The target was the leucine rich repeat variant protein from Nostoc sp. CENA543, possibly a single domain of it.

Target sequence: MAKLIELAEGRSSQRAWVAIHPSLPTQILSRLAADIDSDVRLNVAINPHTPVDILVKLADDKNSKVRFHTAINPNTPSSLSQQLLSNLANDKDSMIRLHVAKFLETPVDVLVQLAQDEHSEVRRAANNNPNR

Starting nanobody (VHH), numbered sequentially along the chain: QVQLVESGGGLVQAGGSLRLSCAASGRPQIILAAGWFRQAPGKEREFVAVVTWLSGSTDYAHSVKGRFTISRDNAKNTVYLQMNSLKPEDTAVYYCAVLALLGGRRYKTYWGQGTQVTVSS

Co-folded model of the target and the binder:
Amino acid sequence: MAKLIELAEGRSSQRAWVAIHPSLPTQILSRLAADIDSDVRLNVAINPHTPVDILVKLADDKNSKVRFHTAINPNTPSSLSQQLLSNLANDKDSMIRLHVAKFLETPVDVLVQLAQDEHSEVRRAANNNPNR
Amino acid sequence: QVQLVESGGGLVQAGGSLRLSCAASGRPQIILAAGWFRQAPGKEREFVAVVTWLSGSTDYAHSVKGRFTISRDNAKNTVYLQMNSLKPEDTAVYYCAVLALLGGRRYKTYWGQGTQVTVSS
Repeated sequence: MAKLIELAEGRSSQRAWVAIHPSLPTQILSRLAADIDSDVRLNVAINPHTPVDILVKLADDKNSKVRFHTAINPNTPSSLSQQLLSNLANDKDSMIRLHVAKFLETPVDVLVQLAQDEHSEVRRAANNNPNR
Repeated sequence: QVQLVESGGGLVQAGGSLRLSCAASGRPQIILAAGWFRQAPGKEREFVAVVTWLSGSTDYAHSVKGRFTISRDNAKNTVYLQMNSLKPEDTAVYYCAVLALLGGRRYKTYWGQGTQVTVSS
């Protein structure tokens, strides 16, 4: 977190959106994608301008929140996104499964699986997804 | 359409506290982040605080670190700003901002209408 803040503080009044800052150099994003702090890597996955080669690396991140944000990033190829979402539908954290169930582009077969989830909030989100 | 409803502004003496709230309605698909910005008369809008939604990570403008605390309630789609040790320099209109997925993977920033905070000496 602090590193991303420092990198963005010399810029516009929207420095708070540091993870989504359009001018962040690729070599800085690459270094931050390997940061020991998962919150730093998460912010790289959120950034809508993160290059695909960095997102491919983040798709294997040990943190499921990082993988979820990688899956929904606009630059992530659809096939990789679908693969990530299928895997995250089995995540131990019900909040991850809930967010997979809410995401508009989650594959229908994944939504069918989540409609049978043990947690009622996940089932409800899957059933209310307009693509189910 | 995400709609943001801000509350909690007002007049307070220097050294006092206020708590701002911003509720997001209209069924956002996924909220990615939320934040607070402020604008004093004759100045440009400036960043105050941000929280990432899923992780809860926070960040602050240098001018408010240690005095302001941002938080969120996932169940209520609500973001808060606890403002302590207020100074006359904090006088501004405070705007809530929410970064959310609109549809598919398109990001959109939604802005509230603003709430006035006035700190008297």

Every structure and outcome here is a computed prediction of the interface, and none was measured in a lab.

The G35S variant of the binder was predicted to bind less tightly than the running best, then the starting design, and was dropped. Neither glycine nor serine at this CDR1 position made steady contact with the target. The binder's R105 picked up packing against target E105, but nothing in the contacts accounted for the decline.

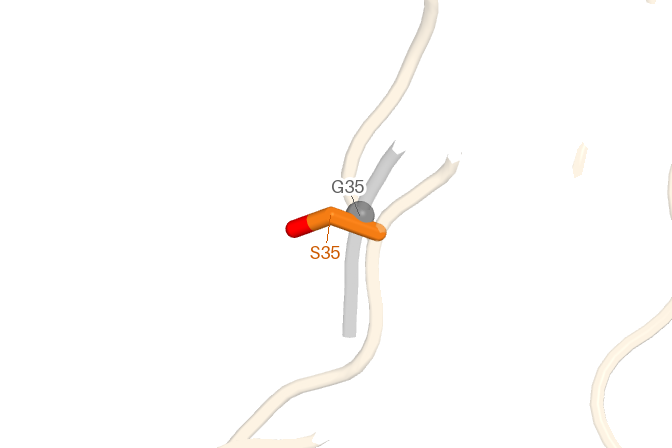
G35S, with no target residue near enough to draw; close-ups show the old side chain in gray, the new one in orange and target residues in blue. Each close-up shows one of several predicted models, with close polar atoms joined by dashes; the text counts only contacts that most of the models share.

With Y107W in CDR3, the binder was predicted to underperform the running best by a wide margin. The tyrosine had hydrogen-bonded to the backbone of target I46 and packed against target I46, P48 and P74. With tryptophan, the binder could not be placed reliably. The broader ring system lacks tyrosine's terminal hydroxyl and may have been unable to fit while reaching the same backbone.

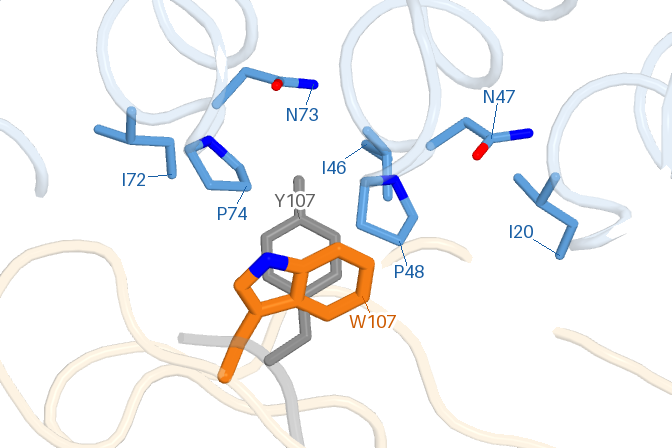
Y107W beside target I46, P48, I72 and P74.

L32F, in CDR1, was predicted to be strongly unfavorable for binding. The leucine had only grazed target H69 and I72, and the phenylalanine variant had no dependable binding pose. Such light contact need not mean spare room, and a rigid aromatic ring may have crowded the target or disturbed the binder's own loop.

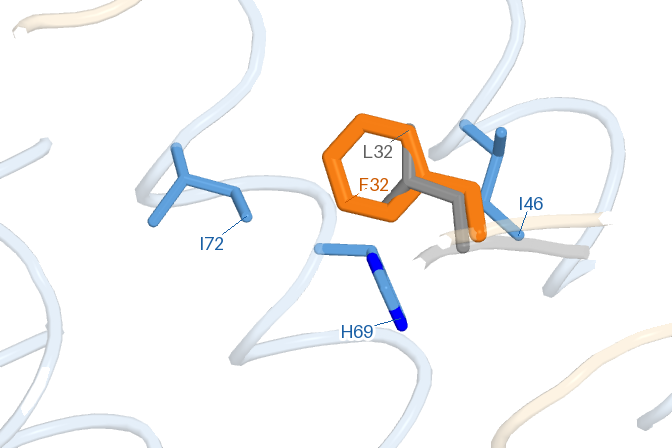
L32F near target I46, H69 and I72.

The T58L variant was expected to bind less tightly than the running best. This CDR2 threonine had no lasting contact with the target, yet the pose became uncertain once it was replaced. The contacts offered no explanation, although threonine favors extended strands and might have helped shape CDR2.

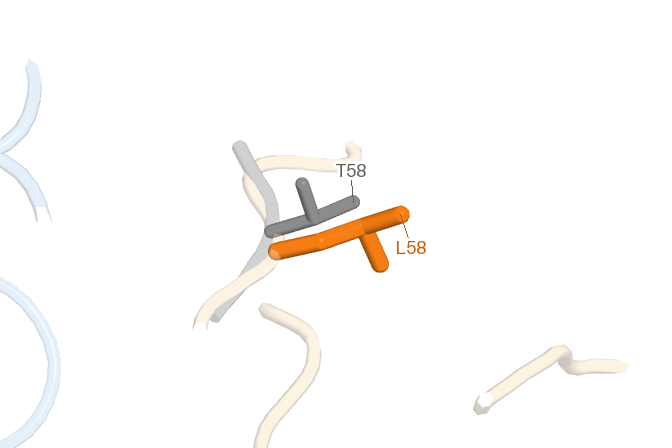
T58L, with no target residue close enough to be drawn.

With Y107R, the binder was predicted to outperform the running best, and the swap was carried forward. Arginine kept the hydrogen bond to the backbone of target I46 without the tyrosine's packing. Elsewhere, binder I30 gained contact with target K102 and binder L54 with target M95 and I96, while binder L101 lost target I72. A flexible side chain with a flat, hydrogen-donating tip may have held the backbone while letting the other loops settle, which bulky tryptophan apparently could not do.

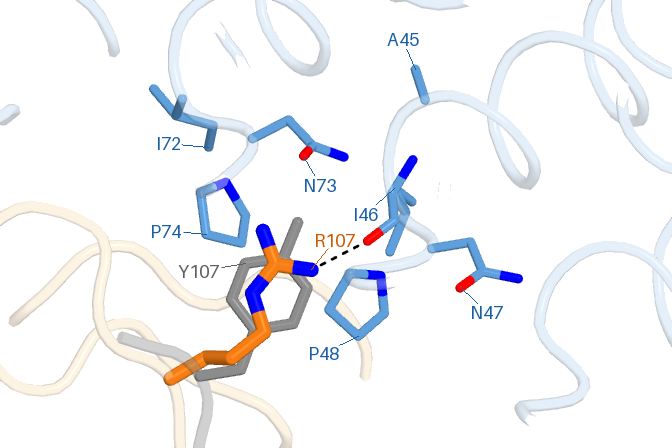
Y107R beside target I46, P48, I72 and P74.

I30M, in CDR1, was predicted to be unfavorable for binding and was not kept. In the running best, the isoleucine packed against target H99, K102 and F103. Methionine kept those partners and added target F68, and binder R107 gained a hydrogen bond to the backbone of target I72. The added contacts thus did not track the outcome. Possibly the branched isoleucine held its shape better than the floppier methionine.

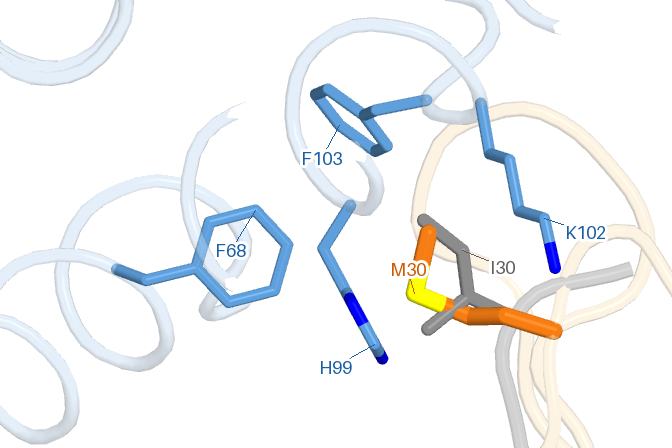
I30M among target F68, H99, K102 and F103.

The I30G variant was predicted to bind far less tightly than the running best. Glycine removed the side chain that had rested on target H99, K102 and F103, and no reliable pose emerged. Together with the methionine result, this suggested that the position needed both hydrophobic bulk and some stiffness, neither of which glycine supplies.

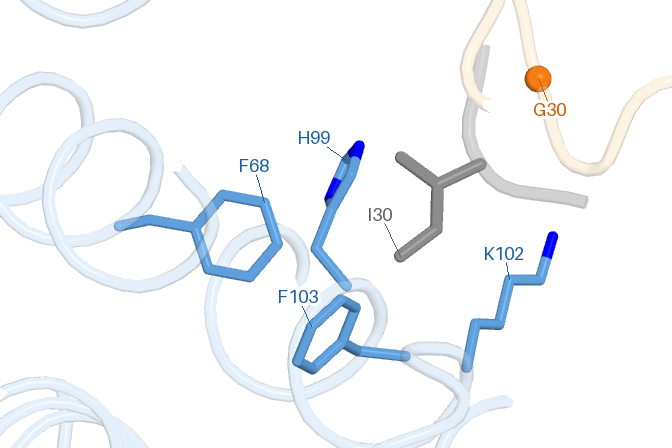
I30G among target F68, H99, K102 and F103.

With L101H in CDR3, the binder fell far short of the running best in the prediction. The leucine had packed against target F103, whereas the histidine variant had no well-defined position on the target. Histidine's polar nitrogens need hydrogen-bond partners when buried, and the greasy surface around target F103 and I72 probably offered none.

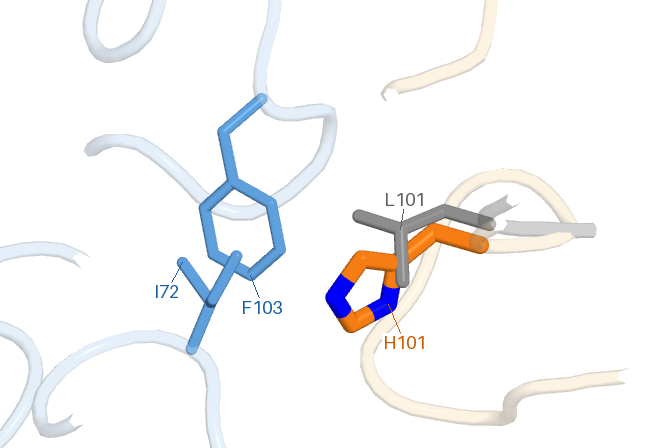
L101H next to target I72 and F103.

R107K was predicted to be very unfavorable for binding. The arginine had hydrogen-bonded to the backbone of target I46, and with lysine the binder's placement became doubtful. Positive charge alone was evidently not enough. Arginine and tyrosine both end in a flat group that donates a hydrogen bond far from the main chain, a geometry that lysine and tryptophan may each have failed to match.

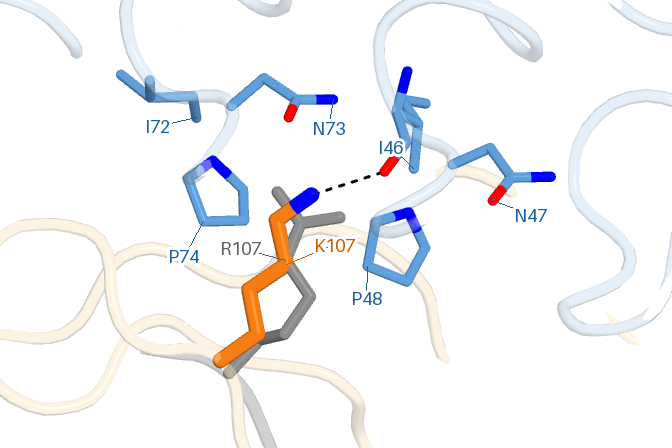
R107K beside target I46, P48, I72 and P74.

The L54F variant was expected to bind much less tightly than the running best. The CDR2 leucine had sat against target K65, F68, M95, I96 and H99, and phenylalanine retained all but M95. Binder S55 also lost its packing on target K65, while binder R107 gained target P74. These shifts were modest for so large a drop, but the ring may have fitted poorly in a hollow that suited leucine.

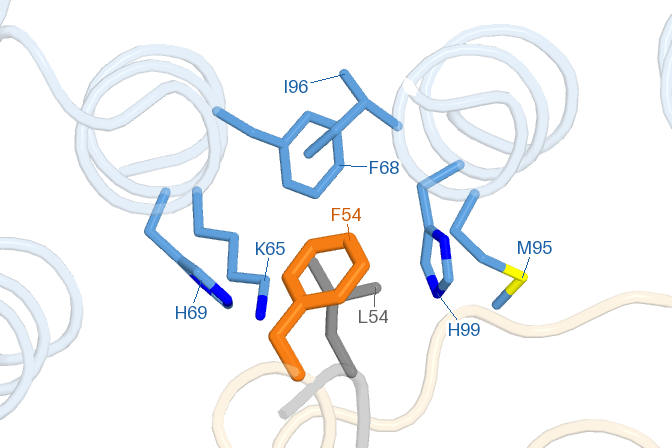
L54F among target K65, F68, M95, I96 and H99.

With T52I in CDR2, the binder was predicted to outperform the running best, and this swap joined Y107R. Threonine had merely brushed target L42, N43 and I46, whereas isoleucine packed against I46. Isoleucine keeps threonine's branching near the backbone but trades the hydroxyl for a larger hydrocarbon group, which likely matched this nonpolar spot better.

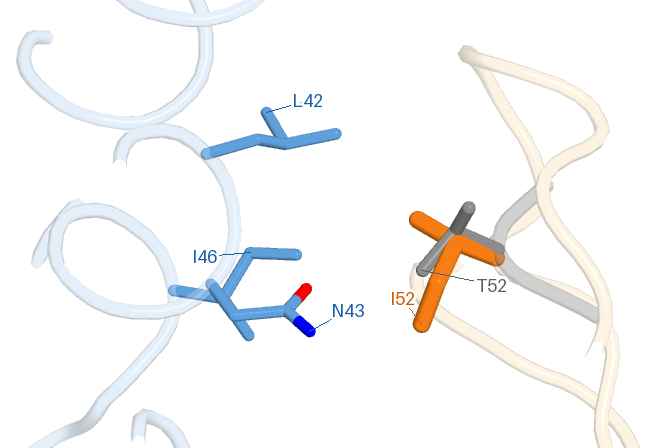
T52I facing target L42, N43 and I46.

D59S, also in CDR2, was predicted to be neutral for binding, so the running best kept its aspartate. That residue had lightly touched target S13 and W17, and serine made no persistent contact. Binder R107 also lost packing against target P48, which it had in the running best. Neither that packing nor the negative charge at position 59 appeared to matter much.

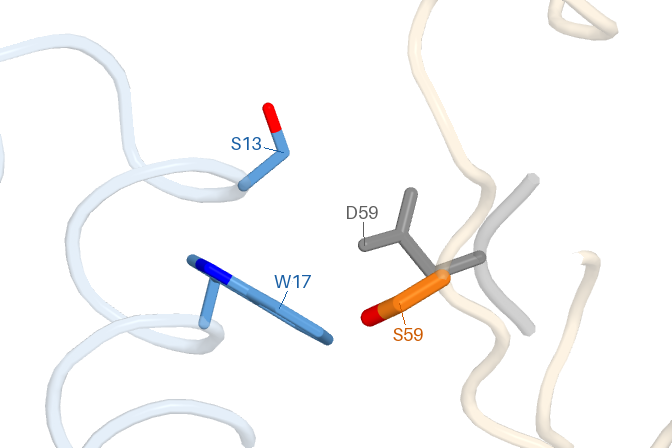
D59S near target S13 and W17.

The A33I variant was predicted to bind more tightly and became the running best, carrying Y107R and T52I with it. The CDR1 alanine had no steady contact with the target, and isoleucine only just reached target I20 and I46. Binder R107 again lost target P48. The larger hydrophobic side chain may have filled a gap or steadied the binder's loops, though such faint contacts did not fully explain the gain.

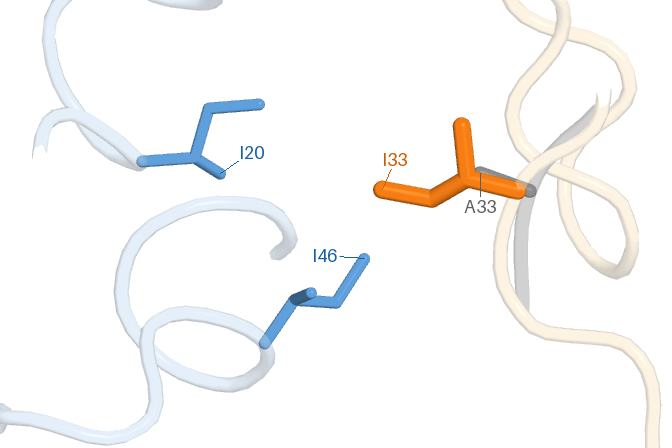
A33I near target I20 and I46.

With L101I, the binder was predicted to underperform the running best, and the leucine stayed. Leucine had packed against target F103, while isoleucine packed against target I72 instead. Binder S55 gained a hydrogen bond to target D39, and binder R107 gained target P48 and a hydrogen bond to the backbone of target I72, without rescuing the design. Alongside the histidine result, this suggested a need for a nonpolar side chain shaped to reach target F103.

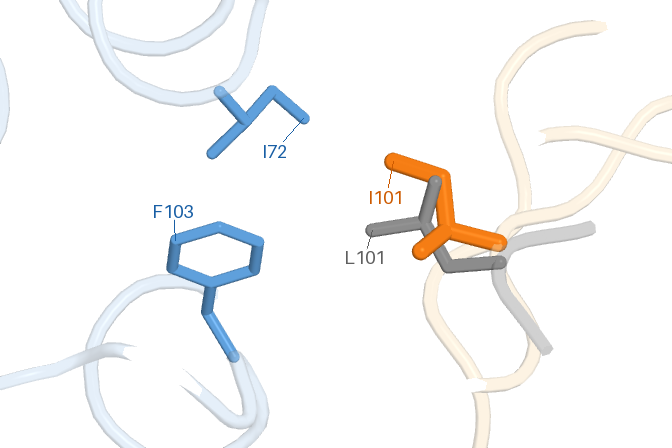
L101I next to target I72 and F103.

R105S, in CDR3, was predicted to be highly unfavorable for binding. The arginine had packed against target I72 and F103, hydrogen-bonded to the backbone of target N73 and T76, and formed a salt bridge with target E105. Serine made only glancing contact with E105, and new packing between binder L101 and target I72 did not compensate. The short, neutral side chain presumably could replace neither arginine's hydrocarbon stem nor its charged tip.

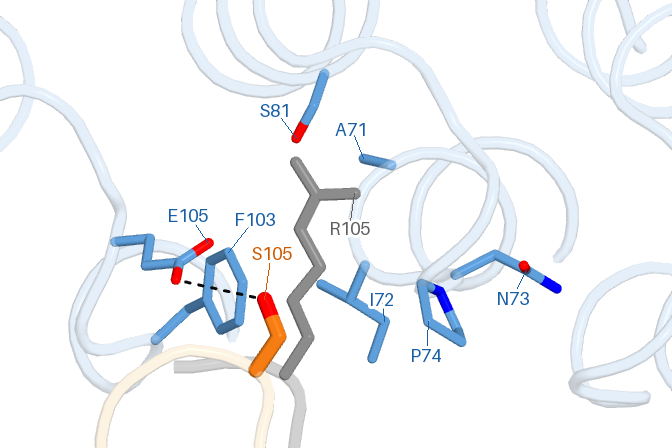
R105S among target I72, N73, P74, F103 and E105.

The G103I variant was expected to bind about as tightly as the running best and was not adopted. The CDR3 glycine had scarcely reached target L104, and isoleucine packed against it. Binder L101, R105 and R107 also gained packing on target I72, E105 and P48, respectively. The added contact brought no clear benefit, perhaps because it was offset by strain from a branched residue replacing glycine in the loop.

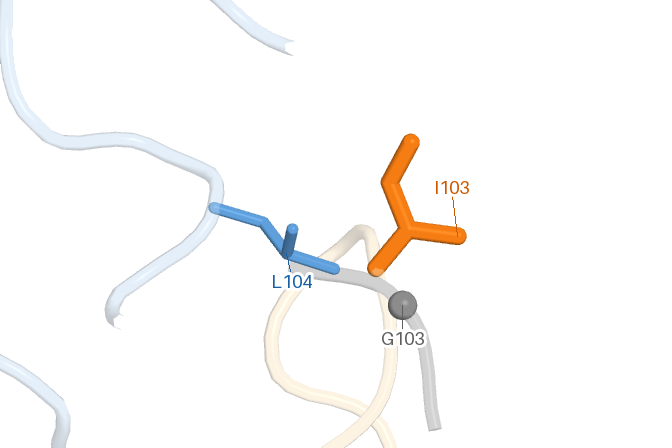
G103I beside target L104.

With L54R, the binder was predicted to do far worse than the running best. Leucine was by then packing against target K65, F68, I96 and H99, and the arginine variant yielded no trustworthy pose. Arginine would have put a long, positively charged side chain into a largely nonpolar hollow beside target K65. Since phenylalanine had also fared badly, the site seemed to select for compact size as well as hydrophobicity.

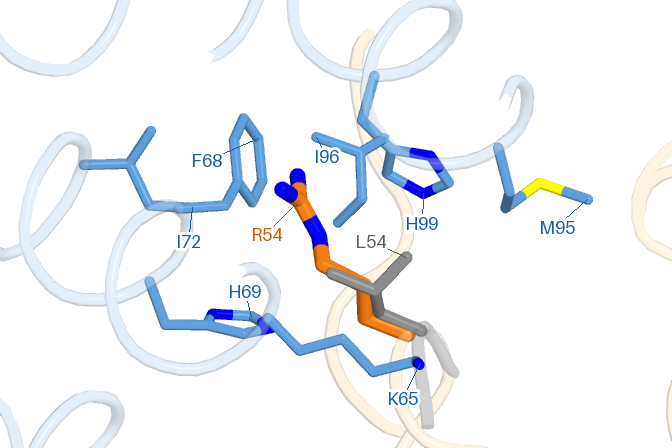
L54R laid onto the earlier design's pose, among target K65, F68, I96 and H99.

R105D was predicted to be strongly unfavorable for binding and was dropped. Aspartate lost arginine's packing on target I72 and F103, its hydrogen bonds to the backbone of target N73 and T76, and its salt bridge with target E105, which it now only skimmed. A new hydrogen bond from the backbone of binder G104 to target E105 did not make up for this. Charge repulsion may have contributed, but neutral serine had also fared badly, pointing to the loss of arginine's interactions as the shared cause.

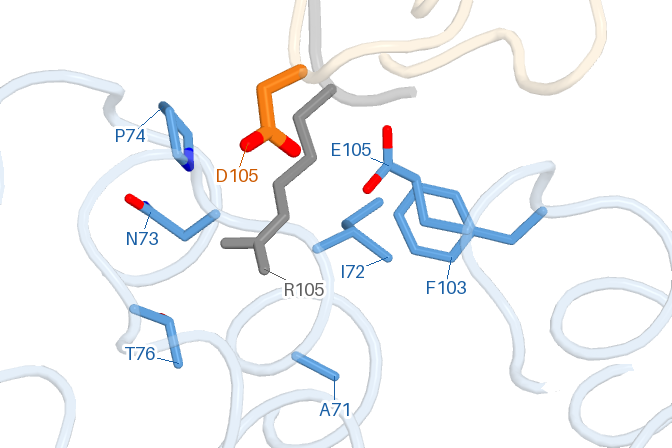
R105D among target I72, N73, T76, F103 and E105.

The best design overall combined A33I, T52I and Y107R. It was predicted to bind far better than the starting nanobody, with a confidently modelled interface.

Final sequence: QVQLVESGGGLVQAGGSLRLSCAASGRPQIILIAGWFRQAPGKEREFVAVVIWLSGSTDYAHSVKGRFTISRDNAKNTVYLQMNSLKPEDTAVYYCAVLALLGGRRRKTYWGQGTQVTVSS

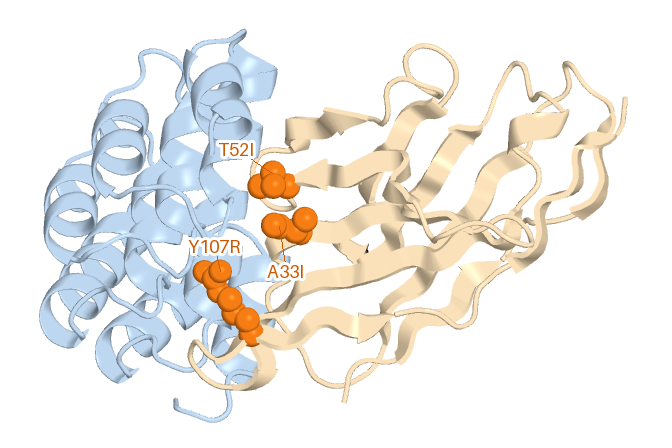
The final complex, with the target in pale blue, the binder in pale orange and the side chains that differ from the start as orange spheres.

Against this target, the predictions favored closely fitted aliphatic side chains together with arginines that reached the target's backbone. Binder I30 and L101 covered the patch around target F103, and binder L54 sat among target K65, F68, I96 and H99. Each did better than every replacement tried, including other hydrophobic ones. Around target I46, isoleucine was preferred to the smaller residues at binder positions 52 and 33. In the final model, binder V50 and D59 also packed against target W17, and framework N74 against target M95.

On the polar side, the predictions favored arginine at binder position 105, where it combined packing, backbone hydrogen bonds and a salt bridge to target E105. They also favored arginine at binder position 107, bonded to the backbone of target I46, where tyrosine was tolerated but lysine and tryptophan were not.

The predictions disfavored phenylalanine at binder positions 32 and 54, polar or charged residues at 101 and 54, glycine at 30 and short side chains at 105. Swaps at binder positions 35 and 58 hurt even though the original residues had no steady target contact, while those at 59 and 103 made little difference. Extra contacts alone were a poor guide, and the favored designs were those that matched side-chain shape to the surface while keeping the anchoring interactions.